The target is human DNA-directed RNA polymerases I, II, and III subunit RPABC3: AGILFEDIFDVKDIDPEGKKFDRVSRLHCESESFKMDLILDVNIQIYPVDLGDKFRLVIASTLYEDGTLDDGEYNPTDDRPSRADQFEYVMYGKVYRIEGDETSTEAATRLSAYVSYGGLLMRLQGDANNLHGFEVDSRVYLLMKKLAF

The starting nanobody, numbered sequentially rather than by an antibody scheme: QVQLQESGGGLVQAGGSLRLSCTTSGFTISKYVLSWFRQAPGEEREFVGEIYRSGGSTRYADSVKGRFTISRDNAKNTFYLQMNSLKTEDTAVYYCARLLLVNLGPEDESAYHPWGQGTQVTVSS

Here is the predicted structure of the unmutated complex.
């Protein structure tokens, strides 16, 4: 409940167009399970990332595990479990654009969802069936945890 | 269950030193940014300082820079605030917290979860 997207991604490239900010890297990632493409800006001062890393990514509308809607403000006296407790890197952002691939056949439609996390960009692109939960102007959490081998 | 608990507060004379501890459970502290805040009576919570992940880099509020030092012991799941050259203005309840929302400002208390319960530090003249 409250999960809009979930997958495991491989980091395929870092800053392929060069860095604009010292503490931020732009990751280019691919998932094998859903054929998704991800571009994601990450604060590498807080969360170092290397080529070949794998990570679990969840996009959620709420941090409450029961799916209760929130307004983006966490109440420290609230005892309800937070889904963020299972993750290492969390951002709060807003979906600002959704684009479709109108040249696709009727068998599959690809979409691109764009989210801004206070100026840090995410583009999540792939099969529309995996992205139908995204809505322009909605607020979302990005939750990320690197996987160890 | 993720938890933080402060200890080590007390009464100390101005010019003295005190070391606070934050004991944690339910998460690996080396993977997170950890912070100390304080709150004087009638005031809002104030950022004191932070310690970054594994590398141990630290940053402090201007009011405590040069006097306070944050460190951690990953084996004990504990991080510390060493307070030296204490002033009466340092009197406050001190809280430890884990940074959750990394794209909000690190001084924004809404970016943190969970919080400890607080420990009182009183600096007498």
């Amino acid at each position: 409940a409250g999960i809009l997207f979930e997958d495991i991604f491989d980091v395929k490239d870092i800053d392929p167009e060069g860095k604009k900010f010292d503490r931020v890297s732009r990751l280019h990632c691919e998932s094998e399970s859903f054929k998704m493409d991800l571009i994601l800006d990450v604060n590498i001062q807080i969360y170092p990332v290397d080529l070949g890393d794998k990570f679990r990514l969840v996009i959620a509308s709420t941090l409450y595990e029961d799916g209760t809607l929130d307004d983006g403000e966490y109440n420290p006296t609230d005892d309800r479990p937070s889904r963020a407790d299972q993750f290492e890197y969390v951002m709060y952002g807003k979906v600002y654009r959704i684009e479709g691939d109108e040249t696709s056949t009727e068998a599959a439609t690809r979409l691109s969802a764009y989210v801004s996390y206070g100026g840090l960009l995410m583009r999540l692109q792939g099969d529309a069936n995996n992205l139908h939960g995204f809505e322009v102007d909605s607020r979302v959490y990005l939750l990320m945890k690197k996987l160890a081998f | 269950q993720v938890q933080l608990q402060e200890s080590g507060g007390g009464l100390v004379q101005a010019g003295g030193s005190l070391r606070l501890s934050c004991t944690t459970s339910g998460f690996t502290i080396s993977k997170y940014v950890l912070s100390w805040f304080r709150q004087a009576p009638g005031e809002e919570r104030e950022f004191v300082g932070e310690i970054y992940r594994s590398g141990g880099s630290t940053r402090y509020a201007d009011s405590v820079k040069g006097r306070f030092t944050i460190s951690r012991d990953n084996a004990k799941n504990t991080f510390y605030l060493q307070m030296n050259s204490l002033k009466t203005e340092d009197t406050a309840v001190y809280y430890c917290a884990r940074l959750l929302l990394v794209n909000l400002g690190p001084e924004d208390e809404s970016a943190y979860h969970p919080w400890g319960q607080g420990t009182q530090v009183t600096v007498s003249s």

Every structure and outcome here is a model's prediction, not a laboratory measurement.

## Design 1: Val33 and Leu101

According to the prediction, tryptophan in place of the binder's Val33 (CDR1) and phenylalanine in place of Leu101 (CDR3) make it far worse at holding the target. Originally, Val33 touches target Ile46, and Leu101 lies against target Val90, Tyr92 and Tyr141. The mutant cannot be placed reliably, perhaps because one or both rings are too bulky. The starting nanobody remains the reference, the best design so far.

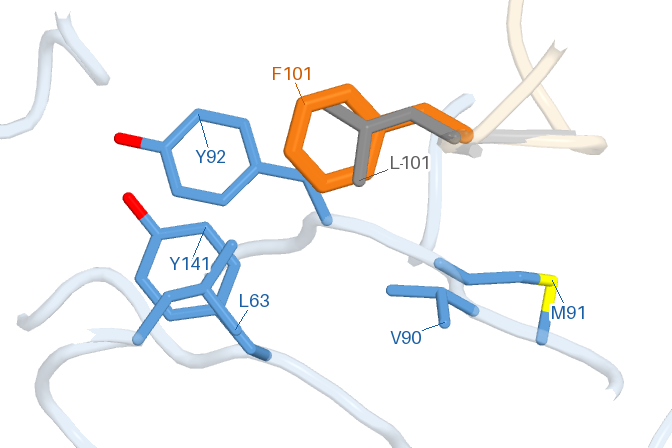
Phenylalanine (orange) in place of Leu101 (gray), with target Val90, Tyr92 and Tyr141 among the residues in blue. Each close-up shows one of several predicted models, with close polar atoms joined by dashes; the text counts only contacts that most of the models share.

## Design 2: Ile29

With serine in place of Ile29 in CDR1, predicted binding gets better. Neither residue steadily touches the target, so contacts do not explain the gain. This becomes the reference.

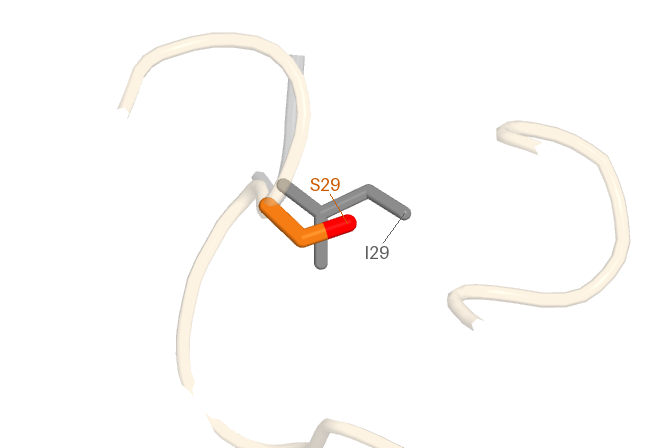
Serine in place of Ile29, with no target residue close enough to draw.

## Design 3: Leu101

Compared with the reference, the binder carrying glycine in place of Leu101 shows a large loss of predicted affinity. Leucine rests on target Val90 and Tyr141, whereas the mutant finds no convincing position. Glycine probably leaves that hydrophobic patch uncovered and may loosen the loop. Leucine stays.

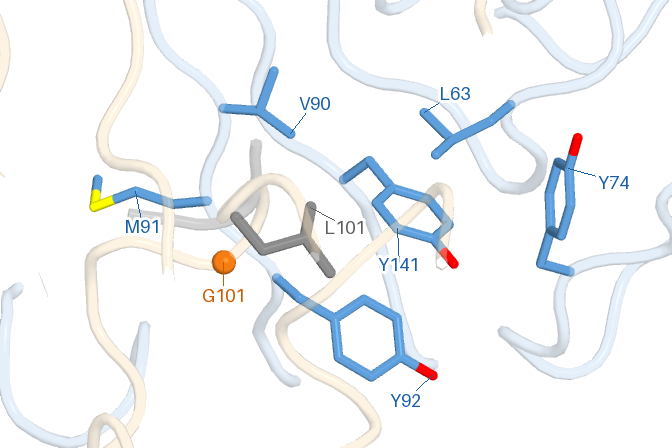
Glycine in place of Leu101, with target Val90, Tyr92 and Tyr141.

## Design 4: Ser110

In the variant with arginine in place of Ser110 in CDR3, modelled recognition about equals that of the reference. Neither side chain makes a lasting contact, and small additions elsewhere, including a hydrogen bond from binder His113 to the backbone of target Pro76, bring no clear benefit. Serine is retained.

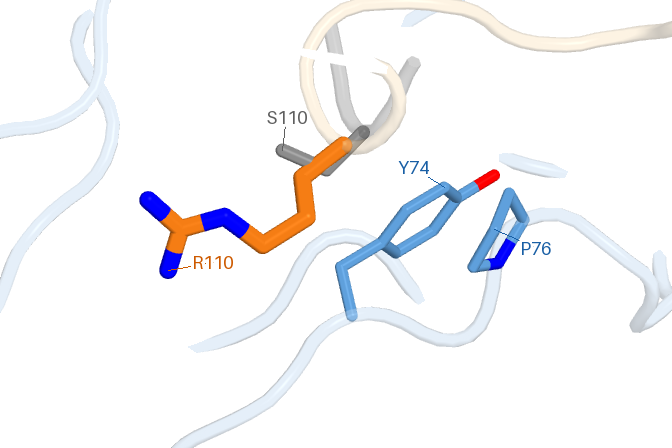
Arginine in place of Ser110, with target Tyr74 and Pro76.

## Design 5: Tyr52 and Ser110

Asparagine in place of Tyr52 (CDR2) and lysine in place of Ser110 are predicted to weaken the binder's hold. Lys110 gains a salt bridge to target Glu73 and touches Pro76. However, Asn52 loses the tyrosine's contact with target Gln45, and binder Val33 and Leu101 part from target Ile46 and Tyr141, respectively. Lost packing may outweigh the new charge pair. Neither mutation is kept.

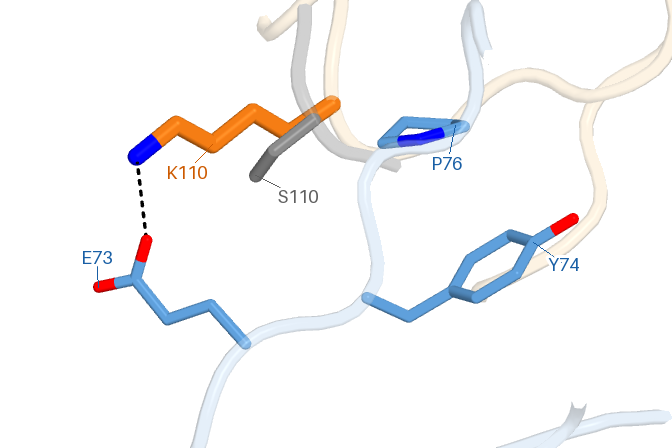
Lysine in place of Ser110, with target Glu73, Tyr74 and Pro76.

## Design 6: Ser54 and Pro106

With asparagine in place of Ser54 (CDR2) and arginine in place of Pro106 (CDR3), computed binding improves. Position 54 still has no steady partner, while Arg106 grazes target Asn43 and Ile46, where proline had no lasting contact. Binder Lys31 also settles against target Glu88. Neither mutation can be credited alone, and both enter the reference.

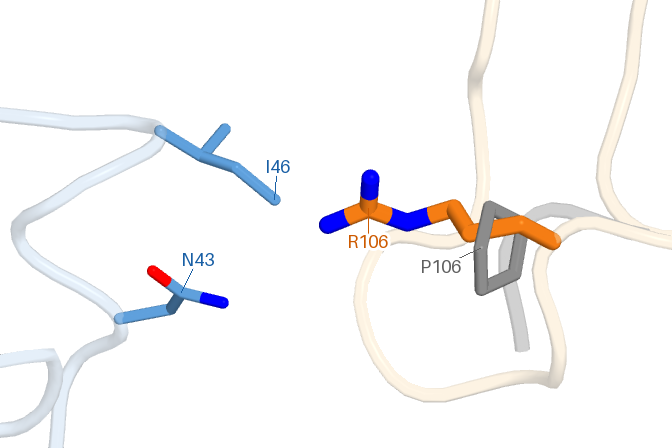
Arginine in place of Pro106, with target Asn43 and Ile46.

## Design 7: Arg53

Against the reference, the binder with leucine in place of Arg53 in CDR2 shows a slight loss of predicted affinity. Arginine reaches target Tyr47 and Pro48 here, and leucine does not. Binder Lys31 also loses its salt bridge to target Glu88 and approaches the like-charged Lys146. Either shift could contribute, and the mutation is dropped.

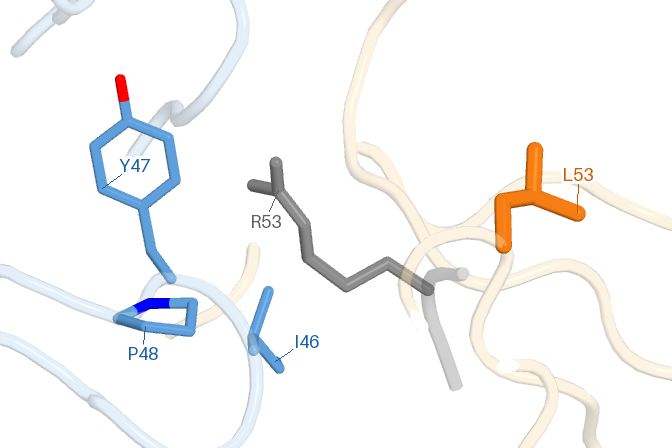
Leucine in place of Arg53, with target Ile46, Tyr47 and Pro48.

## Design 8: Lys31 and Leu101

With serine in place of Lys31 (CDR1) and valine in place of Leu101, predicted recognition roughly matches the reference. Ser31 only brushes target Glu88, giving up the salt bridge. Val101 keeps target Val90 and trades Tyr141 for Met91. This suggests that the bridge is dispensable and a smaller aliphatic residue can serve at 101, although the two effects could offset each other. The reference is unchanged.

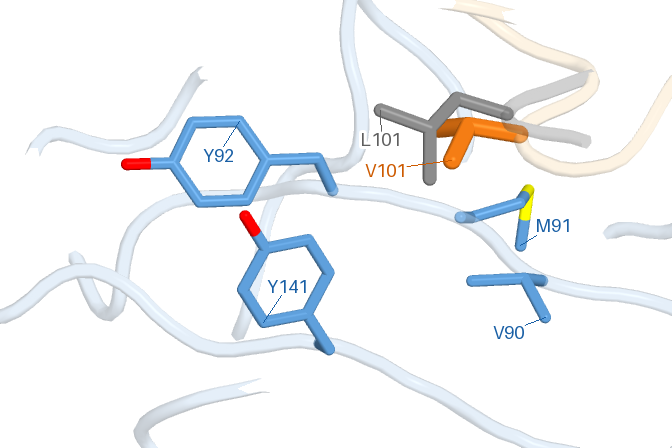
Valine in place of Leu101, with target Val90, Met91 and Tyr141.

## Design 9: Arg98 and Val102

According to the model, alanine in place of Arg98 and tryptophan in place of Val102, both in CDR3, make the binder's hold far worse. In the reference, Arg98 forms a salt bridge with target Asp85, while Val102 nestles among target Ile46, Tyr89 and Met91 and hydrogen-bonds to Val90, backbone to backbone. No dependable arrangement emerges for the mutant. Crowding, the lost charge or both could be responsible, and both mutations are discarded.

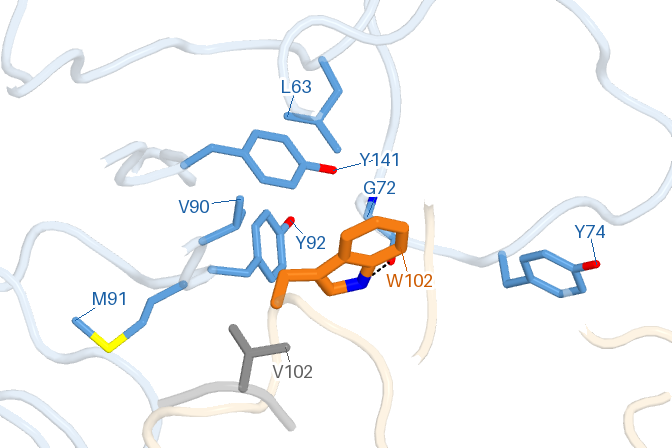
Tryptophan in place of Val102, with the old binder laid onto the new pose, beside target Tyr74, Val90 and Met91.

## Design 10: His113

When it comes to arginine in place of His113 in CDR3, predicted binding gets worse. Histidine lies against target Tyr74 and Pro76. Arginine hydrogen-bonds to target Tyr74 and the Arg80 backbone and forms a salt bridge with Asp85, but binder Val2, Lys31 and Arg53 each lose packing. Attractive local bonds may come at the expense of the wider fit. Histidine stays.

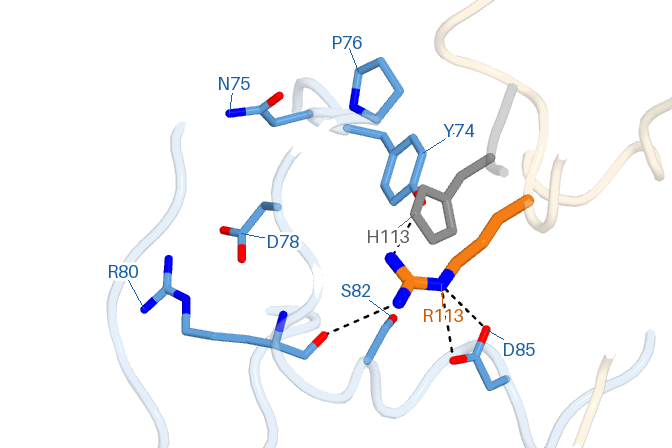
Arginine in place of His113, with target Tyr74, Arg80 and Asp85.

## Design 11: Lys31 and Glu107

Relative to the reference, the binder carrying asparagine in place of Lys31 and aspartate in place of Glu107 (CDR3) gains predicted affinity. Position 31 exchanges its salt bridge to target Glu88 for a light touch on Ile46 and Pro48, and position 107 has no steady contact before or after. Binder Leu100 and Leu101 pick up target Val90 and Tyr92, respectively, so CDR3 may be better seated. The mutations are carried forward together, their separate effects unknown.

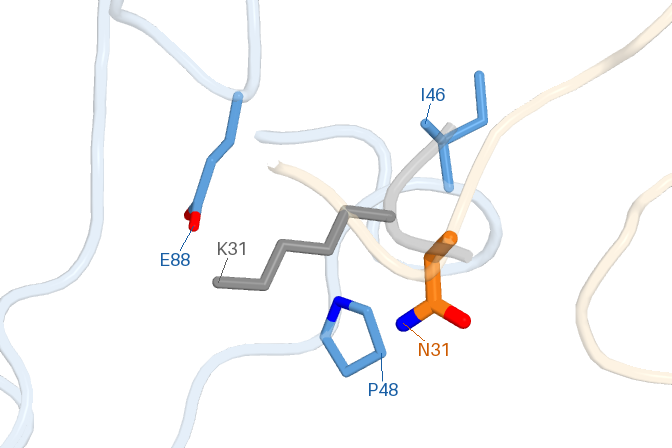
Asparagine in place of Lys31, with target Ile46, Pro48 and Glu88.

## Design 12: Arg53

In the variant with alanine in place of Arg53, modelled recognition is improved. Unlike the situation in design 7, arginine has no steady contact left to lose. Alanine makes none either, but binder Asn31 now rests on target Tyr47. Trimming an idle side chain may give CDR1 room. This is the new reference.

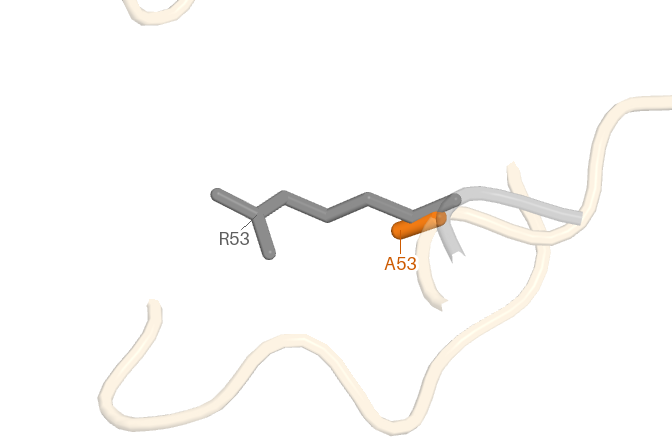
Alanine in place of Arg53, with no target residue near enough to show.

## Design 13: Ser29 and Asn31

Isoleucine in place of Ser29 and lysine in place of Asn31, both starting residues, are predicted to loosen the binder's hold. Position 29 loses its faint touch on target Glu88, while position 31 leaves target Tyr47 and regains the Glu88 salt bridge. The result agrees with design 2 and suggests that the bridge cannot make up for the other changes. Neither reversal is kept.

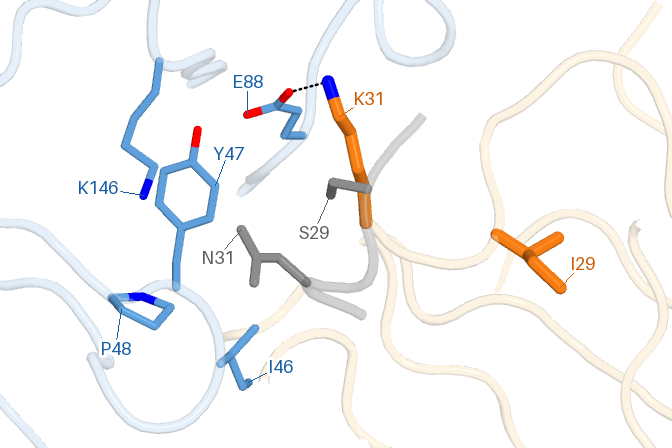
Lysine in place of Asn31 and isoleucine in place of Ser29, with target Tyr47, Glu88 and Lys146.

## Design 14: Ser110

With glutamate in place of Ser110, computed binding stays about where it was. Serine has no steady partner, whereas glutamate sits near the like-charged target Glu73. Solvent may soften the repulsion, or a new hydrogen bond from binder His113 to target Tyr74 may offset it. The reference keeps serine.

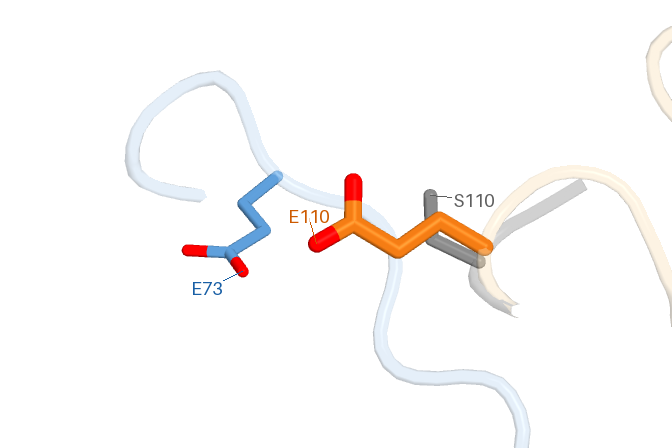
Glutamate in place of Ser110, with target Glu73.

## Design 15: Leu100

Compared with the reference, the binder with isoleucine in place of Leu100 in CDR3 shows a large loss of predicted affinity. Both residues touch target Val90, and isoleucine adds Ala84. Elsewhere, polar bonds appear, while binder Leu101 loses target Tyr92 and binder His113 loses target Pro76. These mixed changes hardly explain so large a drop, though branching next to the backbone may strain the loop. Leucine is retained.

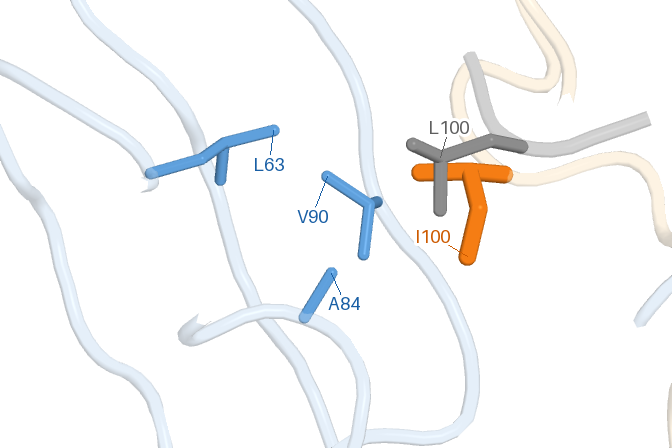
Isoleucine in place of Leu100, with target Leu63, Ala84 and Val90.

## Design 16: Asn31

With tryptophan in place of Asn31, predicted recognition is improved over the reference. Asparagine touches target Tyr47, while tryptophan spreads across Tyr47, Pro48, Glu88 and Lys146. Its broad ring plausibly suits the tyrosine and proline rings and the hydrocarbon stems of the charged residues. The mutation is kept.

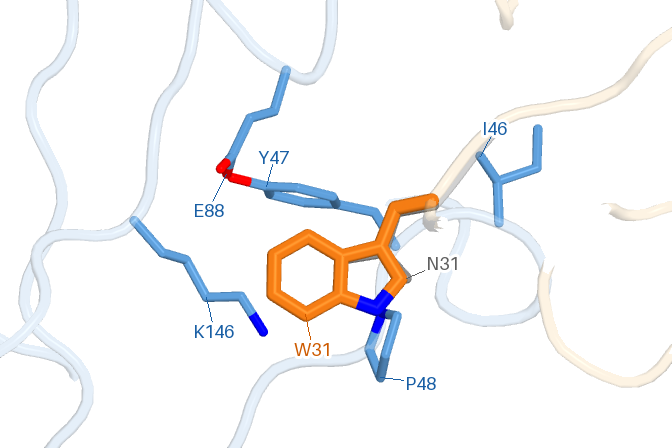
Tryptophan in place of Asn31, with target Tyr47, Pro48, Glu88 and Lys146.

## What the predictions favor

Design 16 is the best overall, with a confidently modelled interface and far better predicted binding than the start. It carries Ser29, Trp31, Ala53, Asn54, Arg106 and Asp107.

Its sequence is: QVQLQESGGGLVQAGGSLRLSCTTSGFTSSWYVLSWFRQAPGEEREFVGEIYANGGSTRYADSVKGRFTISRDNAKNTFYLQMNSLKTEDTAVYYCARLLLVNLGRDDESAYHPWGQGTQVTVSS

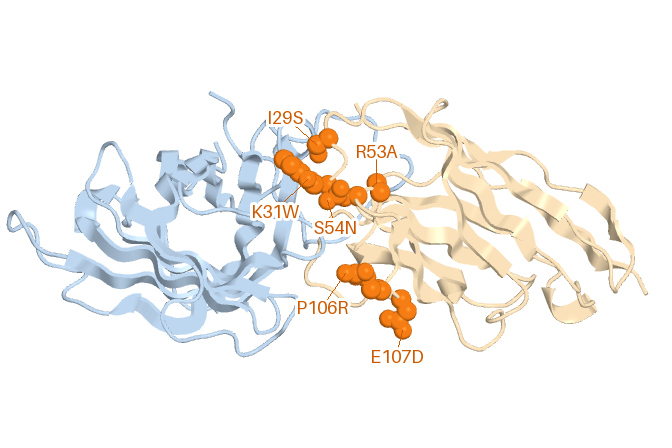
The final complex, with the target pale blue, the binder pale orange and side chains that differ from the start as orange spheres.

The predictions favor an aliphatic CDR3 stretch laid along the target strand from Tyr89 to Tyr92. In the binder, this means leucine at 100, leucine or perhaps valine at 101, and valine at 102, followed by Asn103 hydrogen-bonding to the backbone of target Tyr92 and Tyr117. Around this core, they favor a broad aromatic at binder position 31, with Val33 and Tyr52 covering target Ile46 and Gln45, and binder His113 and framework Trp115 against target Tyr74. Small residues do best among those tried at binder positions 29 and 53, while either charge alone at 110 makes little difference.

The binder changes to avoid are isoleucine at 100, glycine at 101 and arginine at 113. Large rings at 33, 101 or 102 and removal of Tyr52 or Arg98 are also suspect, although each was tried only alongside another mutation. On this target, an added salt bridge appears to be a poor trade for well-fitted packing.